User: My target is a DUF3368 domain-containing protein from Thiothrix, possibly just one domain of it: MKVIVSDTTSLIALEGLQSIELLCAVFESILIPQAVLNELSAGSPDIIKKINAAGCIEIIRLEPSEQLISLQLVLDLGEAEAITLALERQLPILIDERKGRSIALQKHLIVTGFAGLLLLAVRKNVLQPSIAQSMLDQAISNGFRISDKLYRQVSATYQAEQIMLK

My starting design is a 75-residue minibinder: NNSGGDEEEDQRIKNQMMSLVKEARRVALSGLSDEEKDKRMDKIFERLVKLAFKYIARGHKDEAFWIIDQYFSYQ

How does it sit?

Model: Mainly on its second and third helices. The binder's Phe72 lies among the target's Leu119, Leu150, Gln153, Val154 and Thr157, with binder Phe45 and Tyr71 also against Gln153. Binder Asp34, Asp38, Asp42 and Asp69 form salt bridges with the target's Arg98, Lys149, Arg152 and Arg123, respectively. These structures and all the outcomes come from prediction, with no binding measured. Each trial mutates the best design so far, the template, and is compared with it.

User: I'm tempted to drop L29Y from the panel. Would I miss a better binder?

Model: No, drop it; predicted binding declines. Leu29, in the binder's first helix, rests against the target's Leu105 and Gln106. With tyrosine there, the model cannot place the binder reliably, perhaps because the larger, stiffer ring fits poorly.

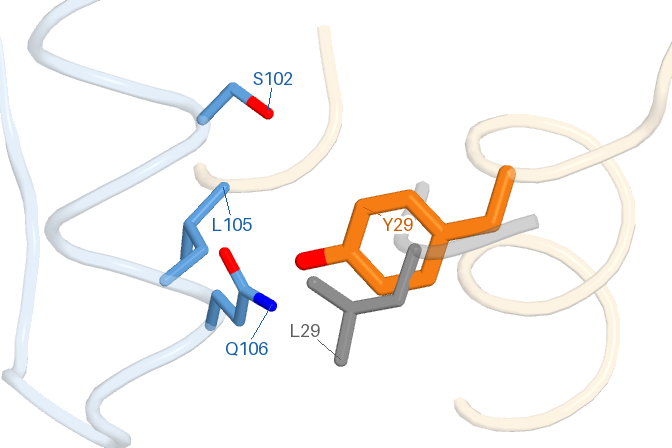
L29Y by target Ser102, Leu105 and Gln106, with the old side chain gray, the new one orange and target residues blue. Each close-up shows one of several predicted models, with close polar atoms joined by dashes; the text follows the consensus of the predictions, so the two can differ.

User: Is it correct to say that D38E outperforms the template?

Model: Incorrect; it is predicted to underperform badly. Asp38, in the binder's second helix, forms a salt bridge with target Lys149. Glutamate keeps the charge, yet no dependable docking emerges. Its extra carbon may put that charge at an awkward distance.

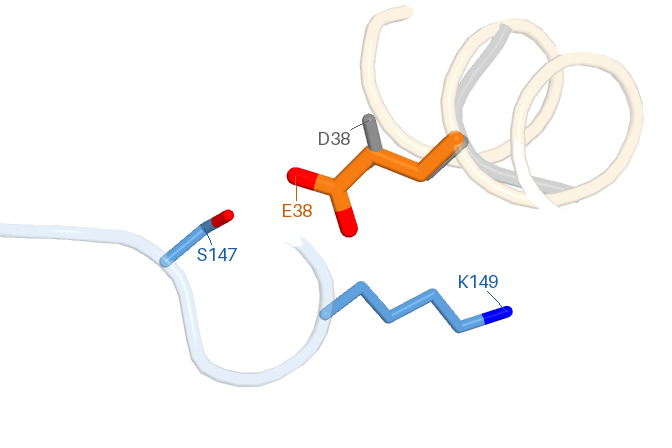
D38E beside target Ser147 and Lys149.

User: Does Q75L help or hurt?

Model: It hurts predicted binding. The binder's terminal Gln75 hydrogen-bonds to target Lys149 and leans on Leu150. Leucine touches both but cannot make that bond, and binder Asp69 loses its salt bridge to target Arg123. New contacts elsewhere apparently don't repay these polar losses.

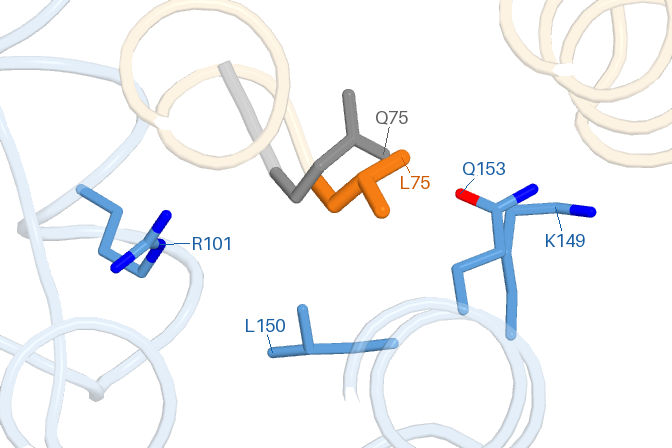
Q75L among target Arg101, Lys149, Leu150 and Gln153.

User: Would skipping Y71L cost me a better binder?

Model: No, skip it; predicted binding falls sharply. Tyr71, in the binder's third helix, both lies against target Gln153 and hydrogen-bonds to it. Leucine leaves the binding mode uncertain. It lacks both ring and hydroxyl, so either could be what matters.

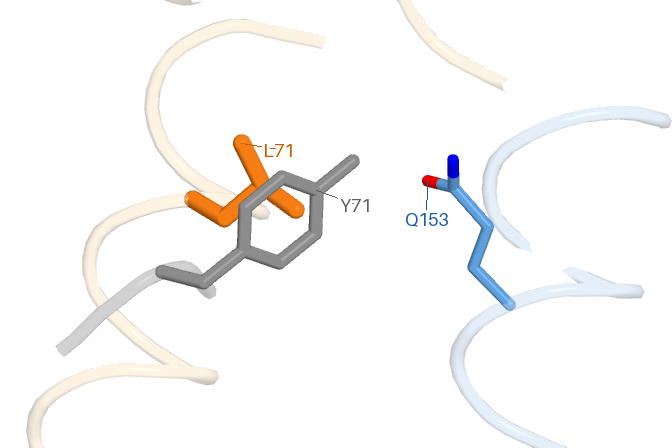
Y71L next to target Gln153.

User: Is it fair to say F45L beats the template?

Model: No, it is expected to do far worse. The binder's Phe45 presses on target Gln153 from the second helix, and the leucine variant finds no convincing position. A flat ring may cover glutamine better than a branched chain does.

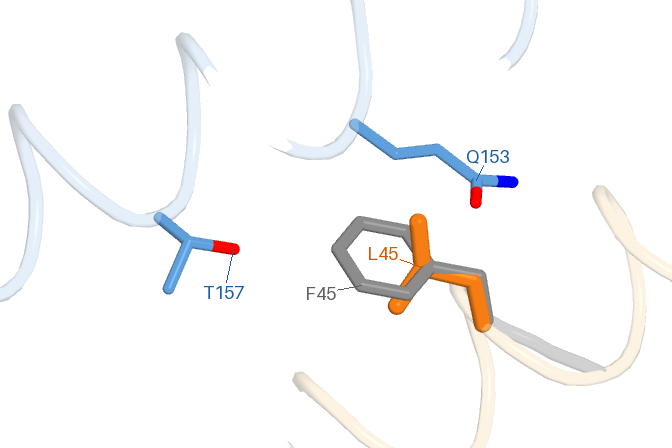
F45L, laid onto the template's pose, near target Gln153 and Thr157.

User: And F72L, help or hurt?

Model: It hurts greatly in the prediction. Binder Phe72 fills the largely hydrophobic pocket around target Leu119, Leu150 and Val154. Leucine is hydrophobic too, but the model no longer settles on a complex, suggesting that the pocket needs the ring's size and shape.

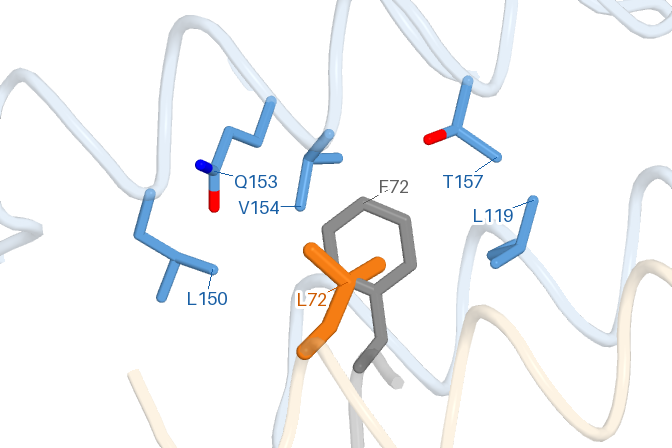
F72L among target Leu119, Leu150, Gln153, Val154 and Thr157.

User: I'm tempted to drop the combination F65Y, S73Y and Q75Y. Would I lose a better binder?

Model: No, drop it; modelled binding declines steeply. In the template, Phe65 lies against target Arg123, Ala160, Glu161 and Met164, Ser73 grazes Arg101, Leu105 and Val111, and Gln75 bonds to Lys149. The variant has no trustworthy placement. Added bulk may crowd the interface, but no single mutation can be blamed.

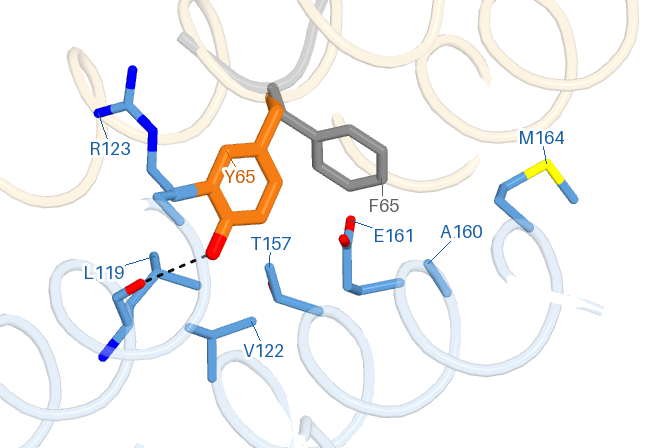
F65Y amid target residues including Arg123, Ala160, Glu161 and Met164.

User: Is it correct that F65L, Y71R and F72Y together outperform the template?

Model: Incorrect; they are predicted to fall far short, with no clear binding mode. Three binder rings that contact the target change at once: one gives way to a smaller chain, one to a positive charge, and one gains a hydroxyl. This trial cannot separate their effects.

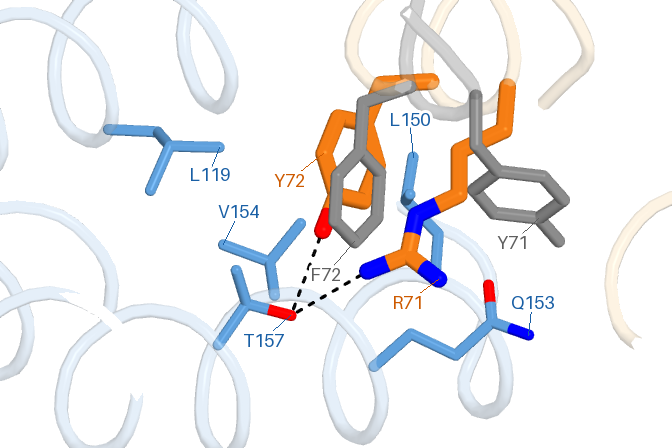
F72Y and Y71R near target Leu119, Leu150, Gln153, Val154 and Thr157.

User: Does D69E help or hurt?

Model: It helps predicted binding greatly, and the variant becomes the template. Like aspartate, Glu69 forms a salt bridge from the third helix to target Arg123. Nearby, binder Phe65 trades Arg123 for Thr157, Trp66 picks up Arg123, and Ser73 hydrogen-bonds to the backbone of target Val111. The longer reach may let the helix settle better. The same swap did the opposite at position 38, so the best length seems to depend on the site.

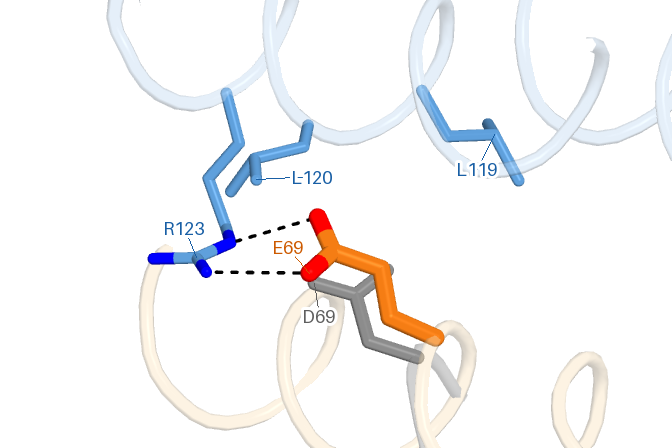
D69E beside target Leu119, Leu120 and Arg123.

User: If I leave out F72Y on its own, do I miss a better binder?

Model: No, leave it out; predicted binding declines. Tyr72 keeps phenylalanine's pocket contacts and adds hydrogen bonds to target Thr157 and the backbone of Gln153 and Val154. The contacts alone don't explain the decline. Possibly those bonds fail to repay the cost of burying a hydroxyl.

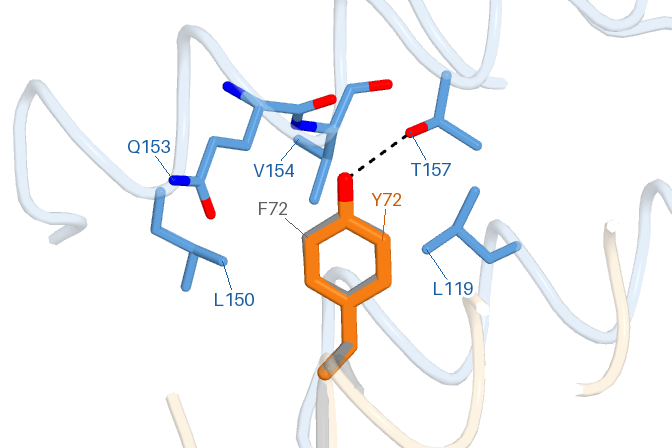
F72Y among target Leu119, Leu150, Gln153, Val154 and Thr157.

User: Is it correct to say that V49L outperforms the template?

Model: Correct; it does in the prediction, so it is carried forward. Val49, in the binder's second helix, has no consistent target contact, whereas leucine just reaches target Ala156 and Ala160. Binder Phe45 and Phe53 gain contacts with those alanines, though Arg25 loses a hydrogen bond to the backbone of target Leu105. Leucine probably fills space left by the small alanines.

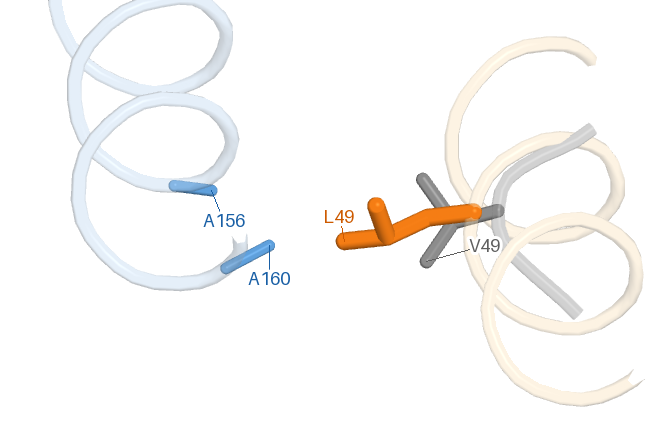
V49L facing target Ala156 and Ala160.

User: Do F53M, K61R and I68V together help or hurt?

Model: They help predicted binding, and all three join the template. Binder Lys61 touches target Met164 and bonds to its backbone. Arg61 instead forms a salt bridge with Glu161 and hydrogen-bonds to Asn125 and the backbone of Val122 and Arg123, a network suited to arginine's broad charged tip. Binder Met53 keeps target Met164 while exchanging Ala160 for Ile163, and Val68 sits against target Thr157, which isoleucine only brushes. Binder Asp42 loses its bridge to target Arg152. The credit belongs to the set, since none is tested alone.

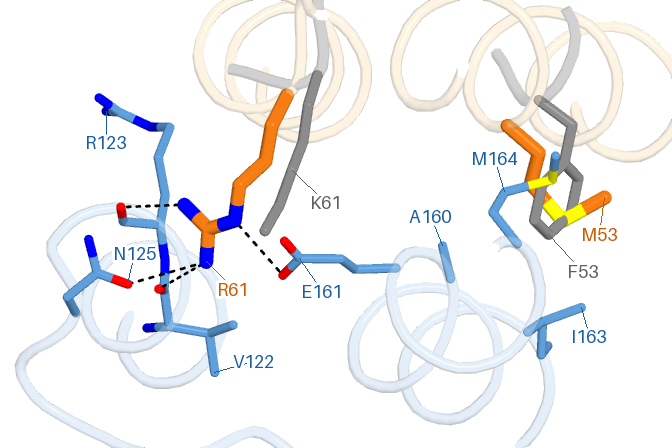
K61R and F53M near target Val122, Arg123, Asn125, Glu161, Ile163 and Met164.

User: I'm tempted to drop the set R61A, V68A and F72M. Would that sacrifice a better binder?

Model: No, drop it; computed binding falls heavily, and the docking becomes unreliable. Alanine cannot make binder Arg61's polar network, offers target Thr157 less surface than Val68, and methionine replaces the pocket's ring with a flexible chain. Any of these could contribute.

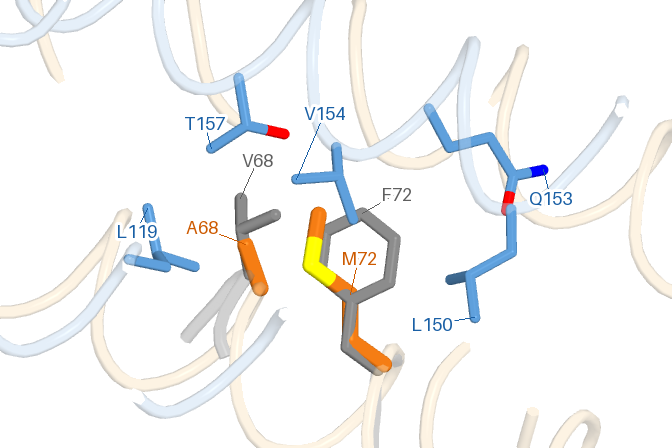
F72M and V68A near target Leu119, Leu150, Gln153, Val154 and Thr157.

User: Can I say that K22R, A57K and W66E together beat the template?

Model: No, predicted performance is on par, so the template stays. Binder position 22 makes no lasting target contact either way. Lys57 rests on target Met164, which alanine only skims, and Glu66 adds a salt bridge to tryptophan's contact with target Arg123. That arginine already pairs with binder Glu69, which may limit the value of another acid.

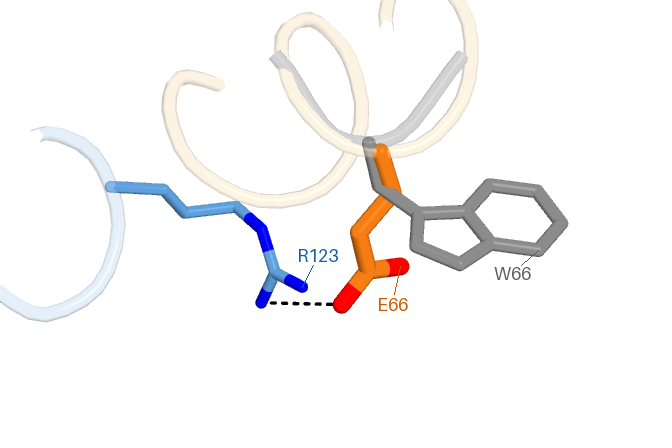
W66E beside target Arg123.

User: Does F72S help or hurt?

Model: It hurts severely, according to the model. Binder Ser72 keeps the template's backbone hydrogen bond to target Arg101, which needs no particular side chain, but loses the packing against Leu119, Leu150, Gln153, Val154 and Thr157. The vacated pocket is the likely cause.

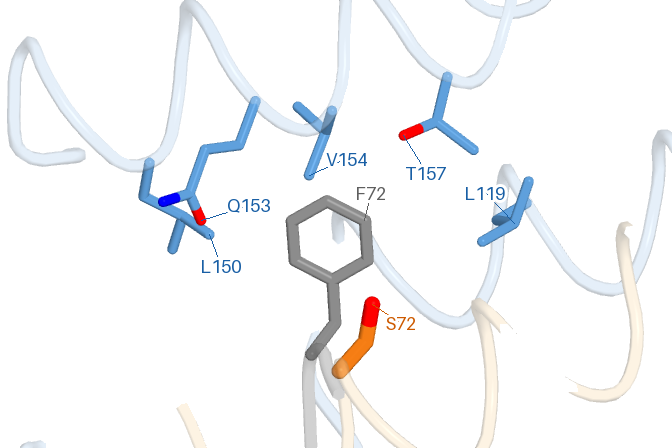
F72S with target Leu119, Leu150, Gln153, Val154 and Thr157.

User: Would dropping F45H mean missing a better binder?

Model: No, it is predicted to bind about the same, and Phe45 stays. Histidine still lies on target Gln153 and adds hydrogen bonds to its backbone and to Thr157, while binder Gln75 loses touch with target Leu150. Given leucine's result on the earlier template, a flat ring seems to matter here more than hydrophobicity.

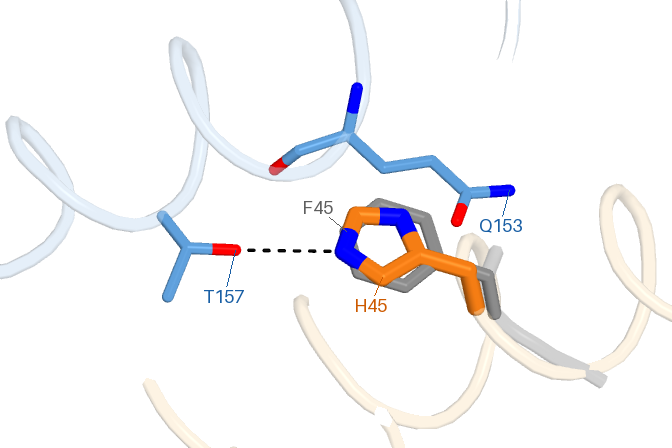
F45H beside target Gln153 and Thr157.

User: Is it correct that D62N outperforms the template?

Model: Incorrect; the two are level in the prediction, so it isn't adopted. Binder residue 62 only brushes target Arg123 as either aspartate or asparagine, suggesting that its charge contributes little.

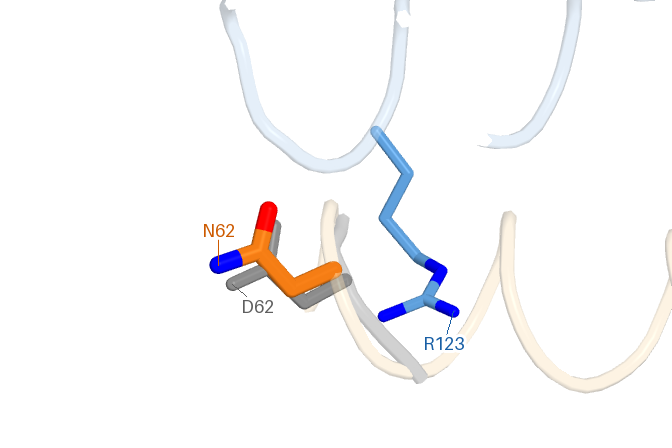
D62N near target Arg123.

User: Which design is best overall?

Model: The one carrying V49L, F53M, K61R, I68V and D69E. It is predicted to bind far better than the start, with a confidently modelled interface: NNSGGDEEEDQRIKNQMMSLVKEARRVALSGLSDEEKDKRMDKIFERLLKLAMKYIARGHRDEAFWIVEQYFSYQ

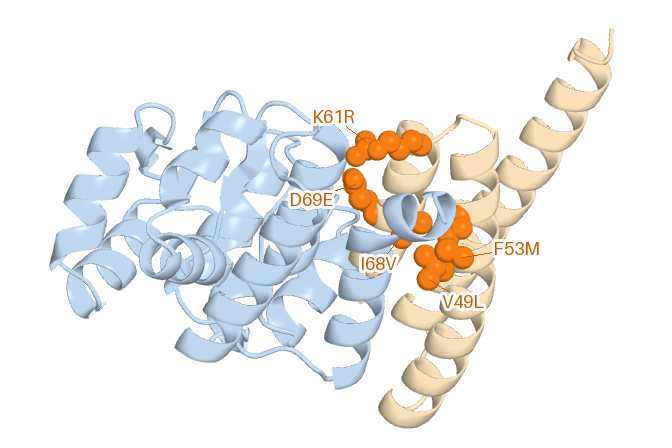
The final complex, with the target pale blue, the binder pale orange and side chains that differ from the start as orange spheres.

User: What does this target want from a binder?

Model: The predictions favor phenylalanine at binder position 72, filling the pocket by target Leu119, Leu150 and Val154. Against target Gln153 they favor tyrosine at 71 and a flat ring, phenylalanine or histidine, at 45. Acids should match their partners in reach: aspartate at 38 for target Lys149, glutamate at 69 for target Arg123.

They also favor leucine at 49, facing the target's alanines, and, as a set, Met53, Arg61 and Val68 along the stretch from target Thr157 to Met164. Leucine at 29 and glutamine at 75 are worth keeping.

They argue against leucine at 45, 71 or 75, tyrosine at 29, glutamate at 38, and shrinking Phe72 or giving it a hydroxyl. Extra hydrogen bonds or salt bridges alone do not ensure better predicted binding here.